# Nanobody substitutions against an ASCH domain-containing protein

Target, an ASCH domain-containing protein: MKYKVGDVVLVETFAGPKVHVRLKKRILKPKNGWGADGWDAQLIYKKEVDTLRKNGVPYKKDTKPVVFVFDWHIIKRKR

Starting nanobody (VHH): QVQLQESGGGLVQPGGSLRLSCAASGRGFSIYDMGWFRQAPGKGREFVASISGSGGSTDYTDSVKGRFTISRDNAKNTMYLQMNNLKPEDTATYYCARWLTYNGKYILESKVHWGQGTQVTVSS

The two are predicted to dock like this:
């Protein structure tokens, strides 16, 4: 398994910048449902959260949001 | 090609009411979570309310709880925001938006679709 819970990874975003997330929960594609392999992940840097909000991502203002990221958008583990 | 069109904004006295509508073109209306955001001059865009694709789950920012009600009519491809007991601090451009979620989480790589906004002004 290349990544694990707790890893901080750099991911691509549609809204613009690459951002760092902490992997929280492994999500496997359901056999008979919509989805793909990925992670529930938490944004961890306030500056990146603020930039994504400015670019129109629909978060509440006051938290480090938990989002879903697909496996193939993970660029690398942060060391 | 999806378009979101807000309507129902205007000038209203404090304590008054307005109902905003957001009409969506295109297919698959019910698979999207949707919401309202607002932006006052000199401030960032802030979350107001959201509703799940089925309409079964709603959320509100604290300052509007009990005064604003979000709803949707999936047969008409339209989302609404009923705004009651309006206050001057509610003055803003209101935007509707839609996005995809997986297990209740925004899909970070997916596009958020925005409307062009409708002005709400609450003034004596």
């Amino acid at each position: 398994m290349k990544y694990k819970v707790g890893d901080v990874v750099l991911v691509e975003t549609f809204a613009g910048p690459k951002v760092h997330v902490r992997l929280k929960k492994r999500i496997l594609k359901p056999k008979n449902g919509w989805g793909a392999d990925g992670w529930d992940a938490q944004l961890i840097y306030k500056k990146e959260v603020d930039t994504l909000r400015k670019n129109g991502v629909p978060y509440k203002k006051d938290t480090k949001p938990v989002v879903f990221v697909f496996d193939w958008h993970i660029i690398k583990r942060k060391r | 090609q999806v378009q979101l069109q807000e309507s129902g904004g205007g000038l209203v006295q404090p304590g008054g009411s307005l109902r905003l509508s957001c009409a969506a073109s295109g297919r698959g209306f019910s698979i999207y979570d949707m919401g309202w955001f607002r932006q006052a001059p000199g401030k960032g865009r802030e979350f107001v309310a959201s509703i799940s694709g089925s309409g079964g789950s709603t959320d509100y920012t604290d300052s509007v709880k009990g005064r604003f009600t979000i709803s949707r009519d999936n047969a008409k491809n339209t989302m609404y925001l009923q705004m009651n007991n309006l206050k001057p601090e509610d003055t803003a451009t209101y935007y509707c938006a839609r996005w995809l979620t997986y297990n209740g989480k925004y899909i970070l790589e997916s596009k958020v679709h925005w409307g062009q906004g409708t002005q709400v002004t609450v003034s004596s």

Residues are numbered sequentially along each chain, not by an antibody scheme. The structures were modeled rather than measured, so every effect on binding is a prediction.

The site centered on the target strand from Val66 to Phe70, flanked by loops carrying Glu12 to Phe14, Trp34, and Gly56 to Lys60. The nanobody's CDR3 lay along this strand, while framework and CDR2 residues met target Pro58 and Lys60. Each mutant was made from the best design so far, called the reference, and compared with it.

## CDR3 along the target strand

The first mutant was W99G/K105F. Binder Trp99 had rested on target Pro58, and binder Lys105 on target Asp40, Val66 and Val67. Predicted affinity was lower than the reference's. No reliable pose emerged. Glycine may have left Pro58 less covered, and phenylalanine removed a positive charge near Asp40, but the two effects could not be separated.

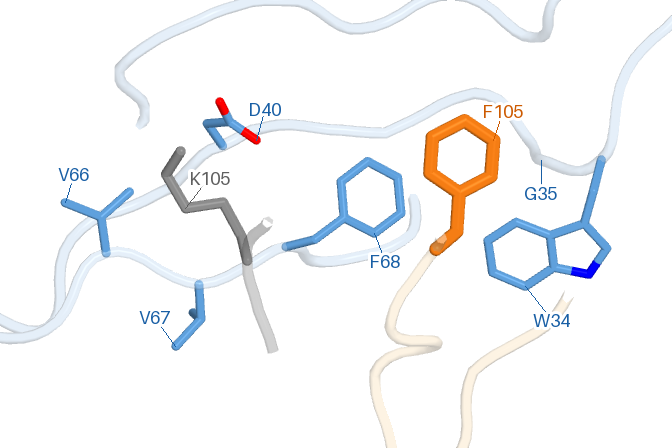
K105F overlaid on the reference pose near target Asp40, Val66 and Val67, with the old side chain gray, the new one orange and target residues blue. Throughout, dashed lines are the polar contacts of just the one model drawn; the text counts only contacts that most of the models share.

L108Y replaced a binder leucine that sat against target Thr13, Val67 and Val69 and shared a backbone hydrogen bond with target Phe68. Predicted affinity worsened greatly, and the complex could not be modeled with confidence. The tyrosine ring was probably too bulky for the space.

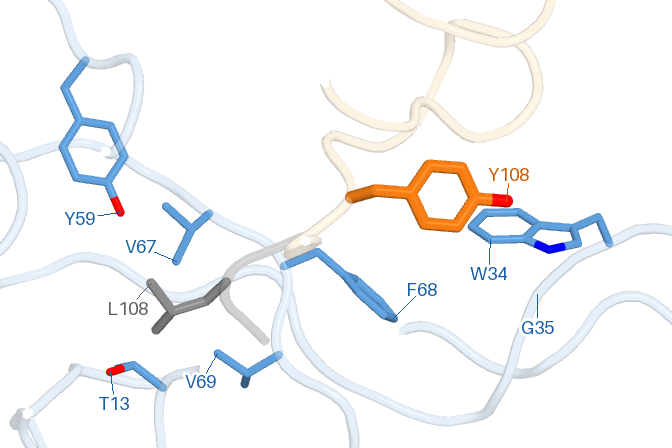
L108Y overlaid on the reference pose, with target Thr13, Val67, Phe68 and Val69.

E109K reversed the charge of a binder residue that had touched target His73. This sequence was predicted to bind more tightly and became the reference. Lys109 kept the His73 contact, reached target Thr13 and formed a salt bridge with target Glu12. Placing a positive charge near that acid was the likely benefit.

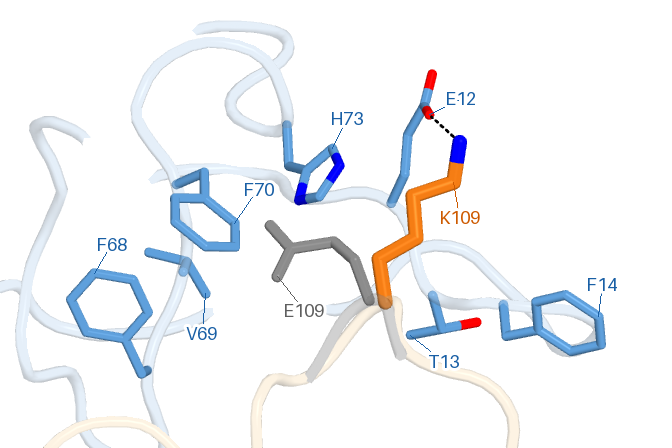
E109K with target Glu12, Thr13 and His73.

## The Pro58 and Lys60 loop and the neighboring strand

D59P/L108T changed binder Asp59, the salt-bridge partner of target Lys60, along with binder Leu108 on target Thr13, Val67 and Val69. Computed binding was far weaker than that of the reference, with no dependable pose. Proline removed the charge and constrained the backbone, while threonine offered less nonpolar surface. Either could have been responsible.

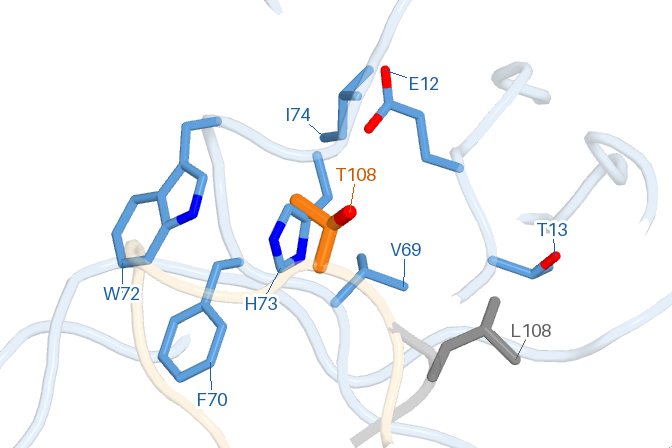
L108T overlaid on the reference pose, with target Thr13, Val69 and Phe70.

V112T altered binder Val112, which lay against target Pro58. The interaction was predicted to be favored, and the substitution was carried forward with E109K. Threonine, similar in shape to valine but bearing a hydroxyl, still lay against Pro58. The contacts did not explain the gain.

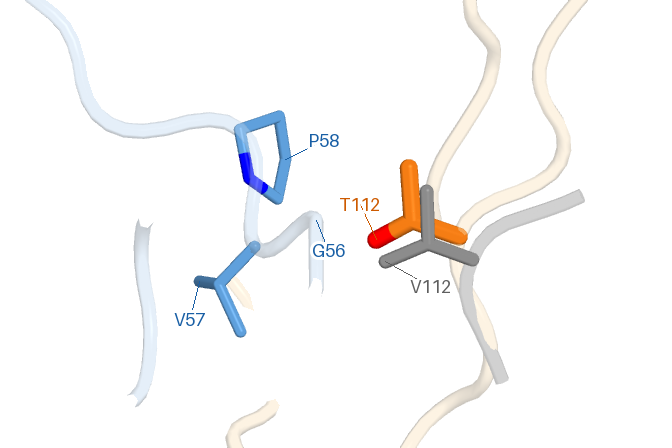
V112T beside target Gly56, Val57 and Pro58.

L108I exchanged binder Leu108, nestled among target Thr13, Val67 and Val69, for its isomer. The substitution reduced predicted affinity. Isoleucine kept the same partners and the backbone hydrogen bond to target Phe68, so no lost contact accounted for the drop. Branching closer to the backbone may have made a poorer fit.

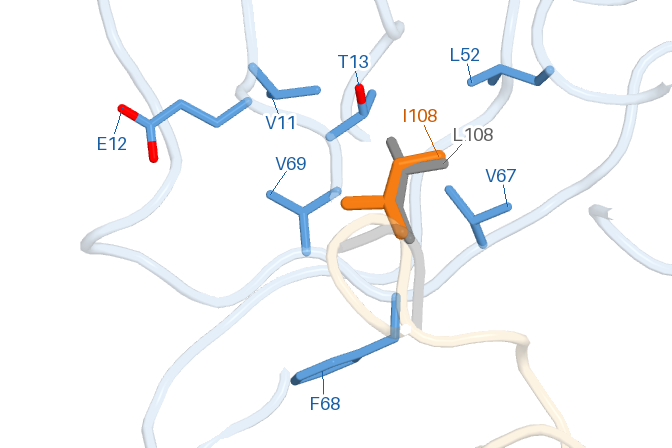
L108I with target Thr13, Val67, Phe68 and Val69.

## The CDR3 tyrosines and CDR2 position 50

Y102F/Y106D changed two binder tyrosines. Tyr102 had touched target Ile27 and Phe68, while Tyr106 had covered target Val57, Pro58 and Val67 and hydrogen-bonded to Phe68 backbone to backbone. Predicted affinity was much lower, and the pose was uncertain. A carboxylate pressed against nonpolar residues was a plausible cause, although Y106D was not tested alone.

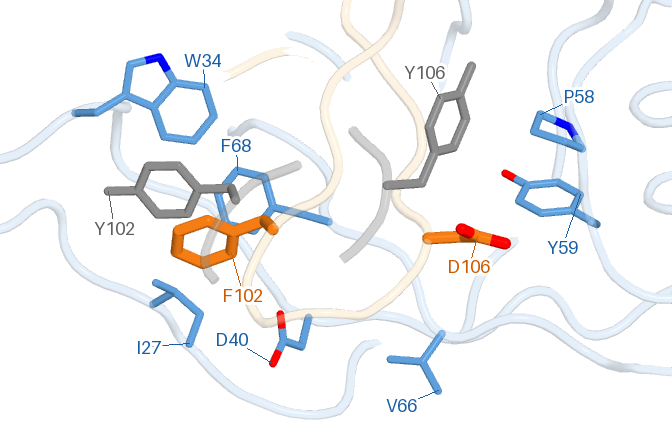
Y102F/Y106D with target Ile27, Pro58 and Phe68.

S50V enlarged binder Ser50, which had only grazed target Lys60. Modeled affinity worsened. Valine made no persistent contact with the target, so its branched, nonpolar bulk apparently brought nothing useful and may have crowded its neighbors.

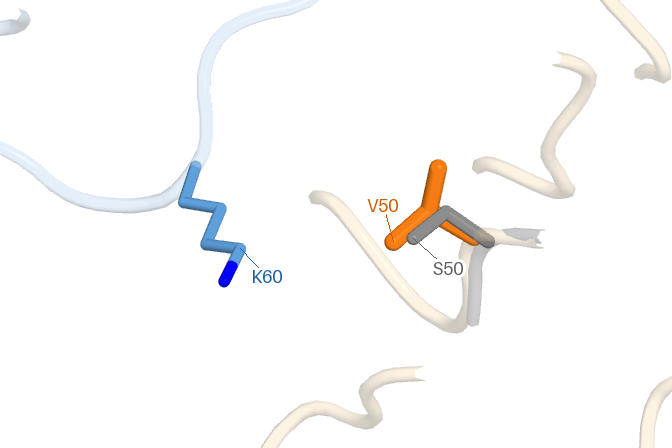
S50V near target Lys60.

Y106F removed the hydroxyl from binder Tyr106, the ring over target Val57, Pro58 and Val67. The sequence was predicted to bind about as tightly as the reference and was not kept. Phe106 retained Val57 and the backbone bond to target Phe68 but left Pro58 and Val67. Binder Phe37 and Trp99 also lost Pro58, and binder Phe47 lost target Lys60. Instead, Phe37 met target Gly56, and both framework phenylalanines met target Tyr59. The hydroxyl seemed dispensable, with the new contacts perhaps offsetting the losses.

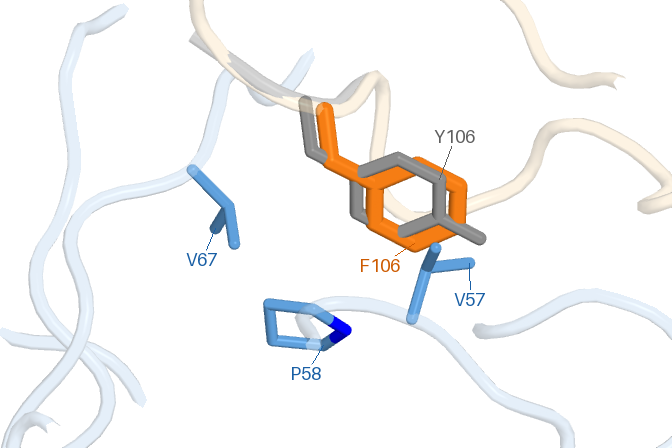
Y106F with target Val57, Pro58 and Val67.

S50A trimmed binder Ser50, at the fringe of target Lys60. Computed binding was on par with the reference, which stayed in place. Ala50 touched target Tyr59, as did binder Phe37 and Phe47, and Phe37 also reached target Gly56. The phenylalanines gave up target Pro58 and Lys60, respectively, and binder Asp59 lost its salt bridge. Position 50 appeared to accommodate a small side chain more easily than valine.

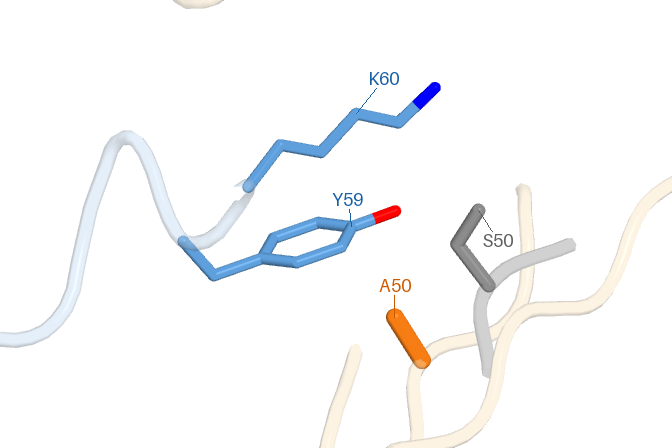
S50A with target Tyr59 and Lys60.

Y102V/Y106L made both binder tyrosines aliphatic, the first having leaned on target Ile27 and Phe68, the second on target Val57, Pro58 and Val67. Interaction with the target was predicted to be favored, and both substitutions joined the reference. Val102 touched target Pro30 and Phe68, while Leu106 kept Pro58 and the backbone bond to Phe68. Binder Ser50 gained a hydrogen bond to target Lys60, and binder Ile107 lost contact with Phe68. Smaller nonpolar side chains may have let the loop settle better, though neither substitution could be credited alone.

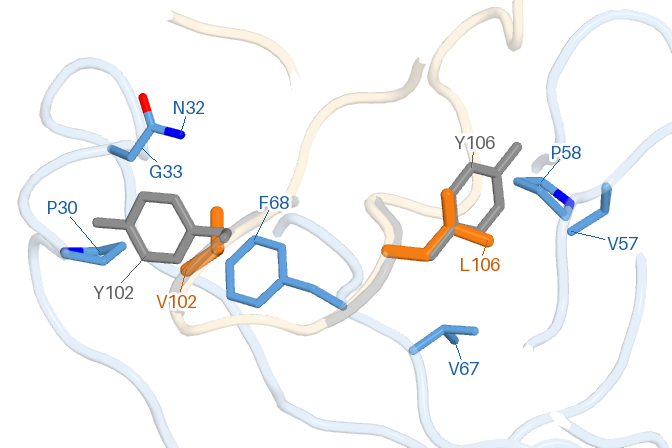
Y102V/Y106L with target Pro30, Val57, Pro58, Val67 and Phe68.

## CDR2 position 59 and the middle of CDR3

D59S/T101S changed binder Asp59, paired with target Lys60, and binder Thr101, which just brushed target Asn32. The pair was about neutral for predicted affinity and was not retained. Each serine only skimmed the corresponding target residue. The salt bridge and the hydrogen bond from binder Ser50 to Lys60 disappeared, while binder Ile107 regained target Phe68. The polar contacts to Lys60 therefore seemed to contribute little, or were compensated.

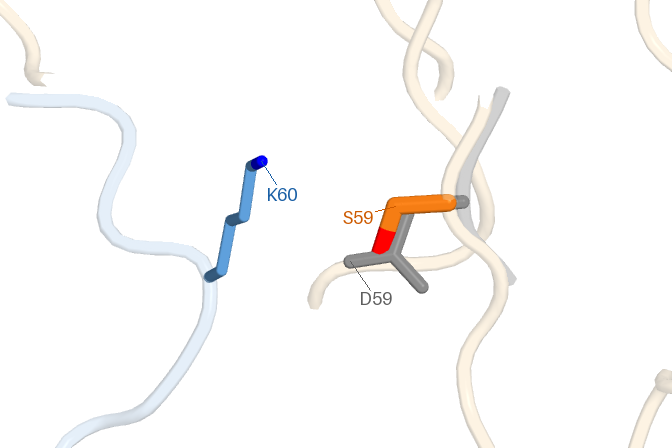
D59S near target Lys60.

V102E/L108K put charges in place of binder Val102, on target Pro30 and Phe68, and binder Leu108, on target Thr13, Val67 and Val69. Predicted affinity was far lower, and no trustworthy pose was obtained. Both charges would have faced largely nonpolar surfaces, where shedding water is costly, but their individual shares were unknown.

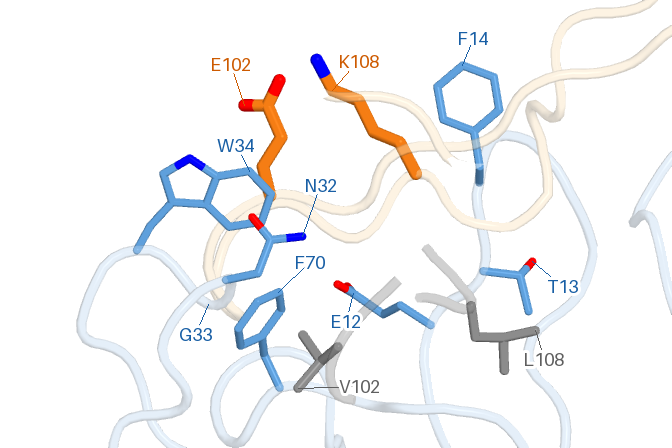
V102E/L108K overlaid on the reference pose, with target Thr13, Asn32 and Trp34.

K105I/L108Y replaced binder Lys105, now lying along target Val66, Val67 and Phe68, and binder Leu108, beside target Thr13, Val67 and Val69. Computed affinity worsened sharply, and the binding geometry was unresolved. L108Y alone had caused a large predicted loss in the starting design, so it was the likelier cause and little could be concluded about K105I.

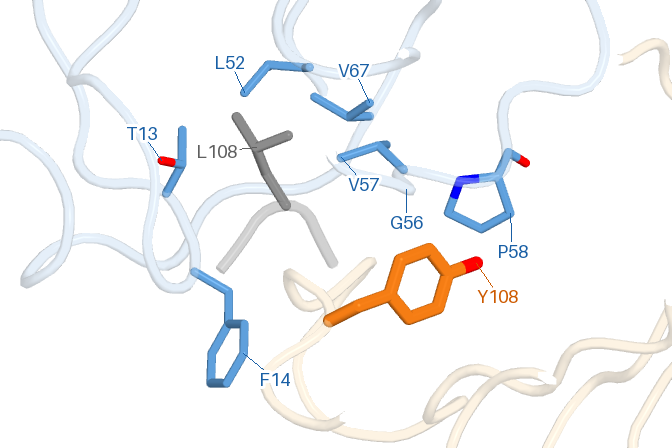
L108Y overlaid on the reference pose, with target Thr13, Val57 and Val67.

N103D added a negative charge at binder Asn103, which had marginal contact with target Ile27 and Pro30. The sequence was expected to bind with essentially unchanged tightness and was set aside. Asp103 had no lasting target contact, suggesting a position that faced mostly solvent. Binder Lys105 formed a salt bridge with target Asp40, without evident net benefit.

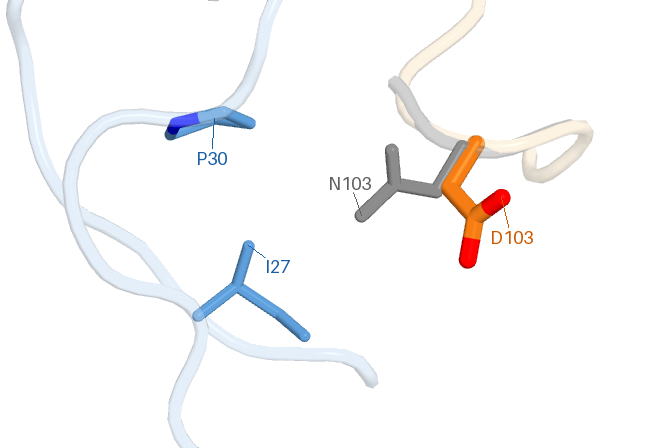
N103D near target Ile27 and Pro30.

L106V shortened binder Leu106, which touched target Pro58 and shared a backbone hydrogen bond with target Phe68. Predicted binding was comparable to that of the reference, which was retained. Valine preserved both interactions, although binder Ser50 lost its hydrogen bond to target Lys60. A modest nonpolar side chain was apparently sufficient here.

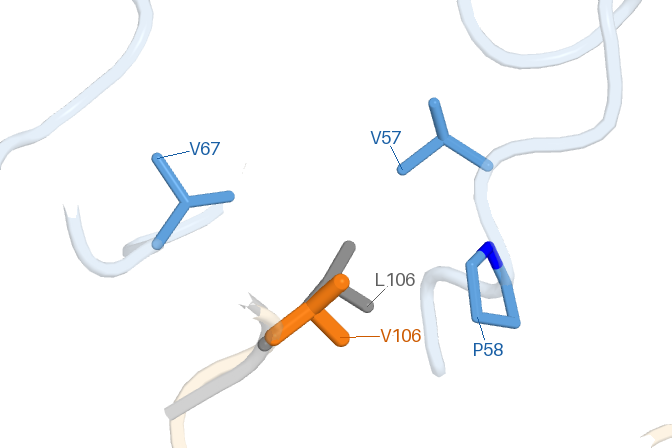
L106V with target Val57, Pro58 and Val67.

## The interface as a whole

The best design carried Y102V/Y106L/E109K/V112T. It was predicted to bind far better than the starting nanobody, and its interface was modeled with confidence.

Final sequence: QVQLQESGGGLVQPGGSLRLSCAASGRGFSIYDMGWFRQAPGKGREFVASISGSGGSTDYTDSVKGRFTISRDNAKNTMYLQMNNLKPEDTATYYCARWLTVNGKLILKSKTHWGQGTQVTVSS

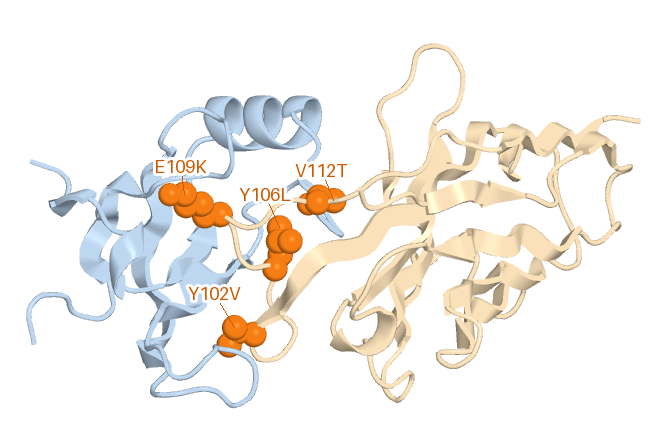
The final complex, with the target pale blue, the binder pale orange and the side chains that differ from the start shown as orange spheres.

The predictions favored a CDR3 held along the target strand by backbone hydrogen bonds from binder positions 106 and 108 to target Phe68. Leucine was preferred at 108, against target Thr13, Val67 and Val69. Every mutant that changed it had lower predicted affinity, even the one with isoleucine. Position 106 accepted nonpolar side chains of several sizes, and leucine or valine there worked alongside valine at 102, next to target Pro30 and Phe68.

Around this core, the models favored lysine at binder position 109 to pair with target Glu12, and threonine at 112 beside target Pro58. Binder Phe37, Trp99 and Trp114 also covered Pro58, and binder Ile107 met target Trp34 and Phe70, though none of these was varied alone. The salt bridge to target Lys60 appeared optional, and serine or alanine suited binder position 50. The predictions argued against valine at 50, against tyrosine or isoleucine at 108 and, less certainly because they came only in double mutants, against charges at 102, 106 or 108.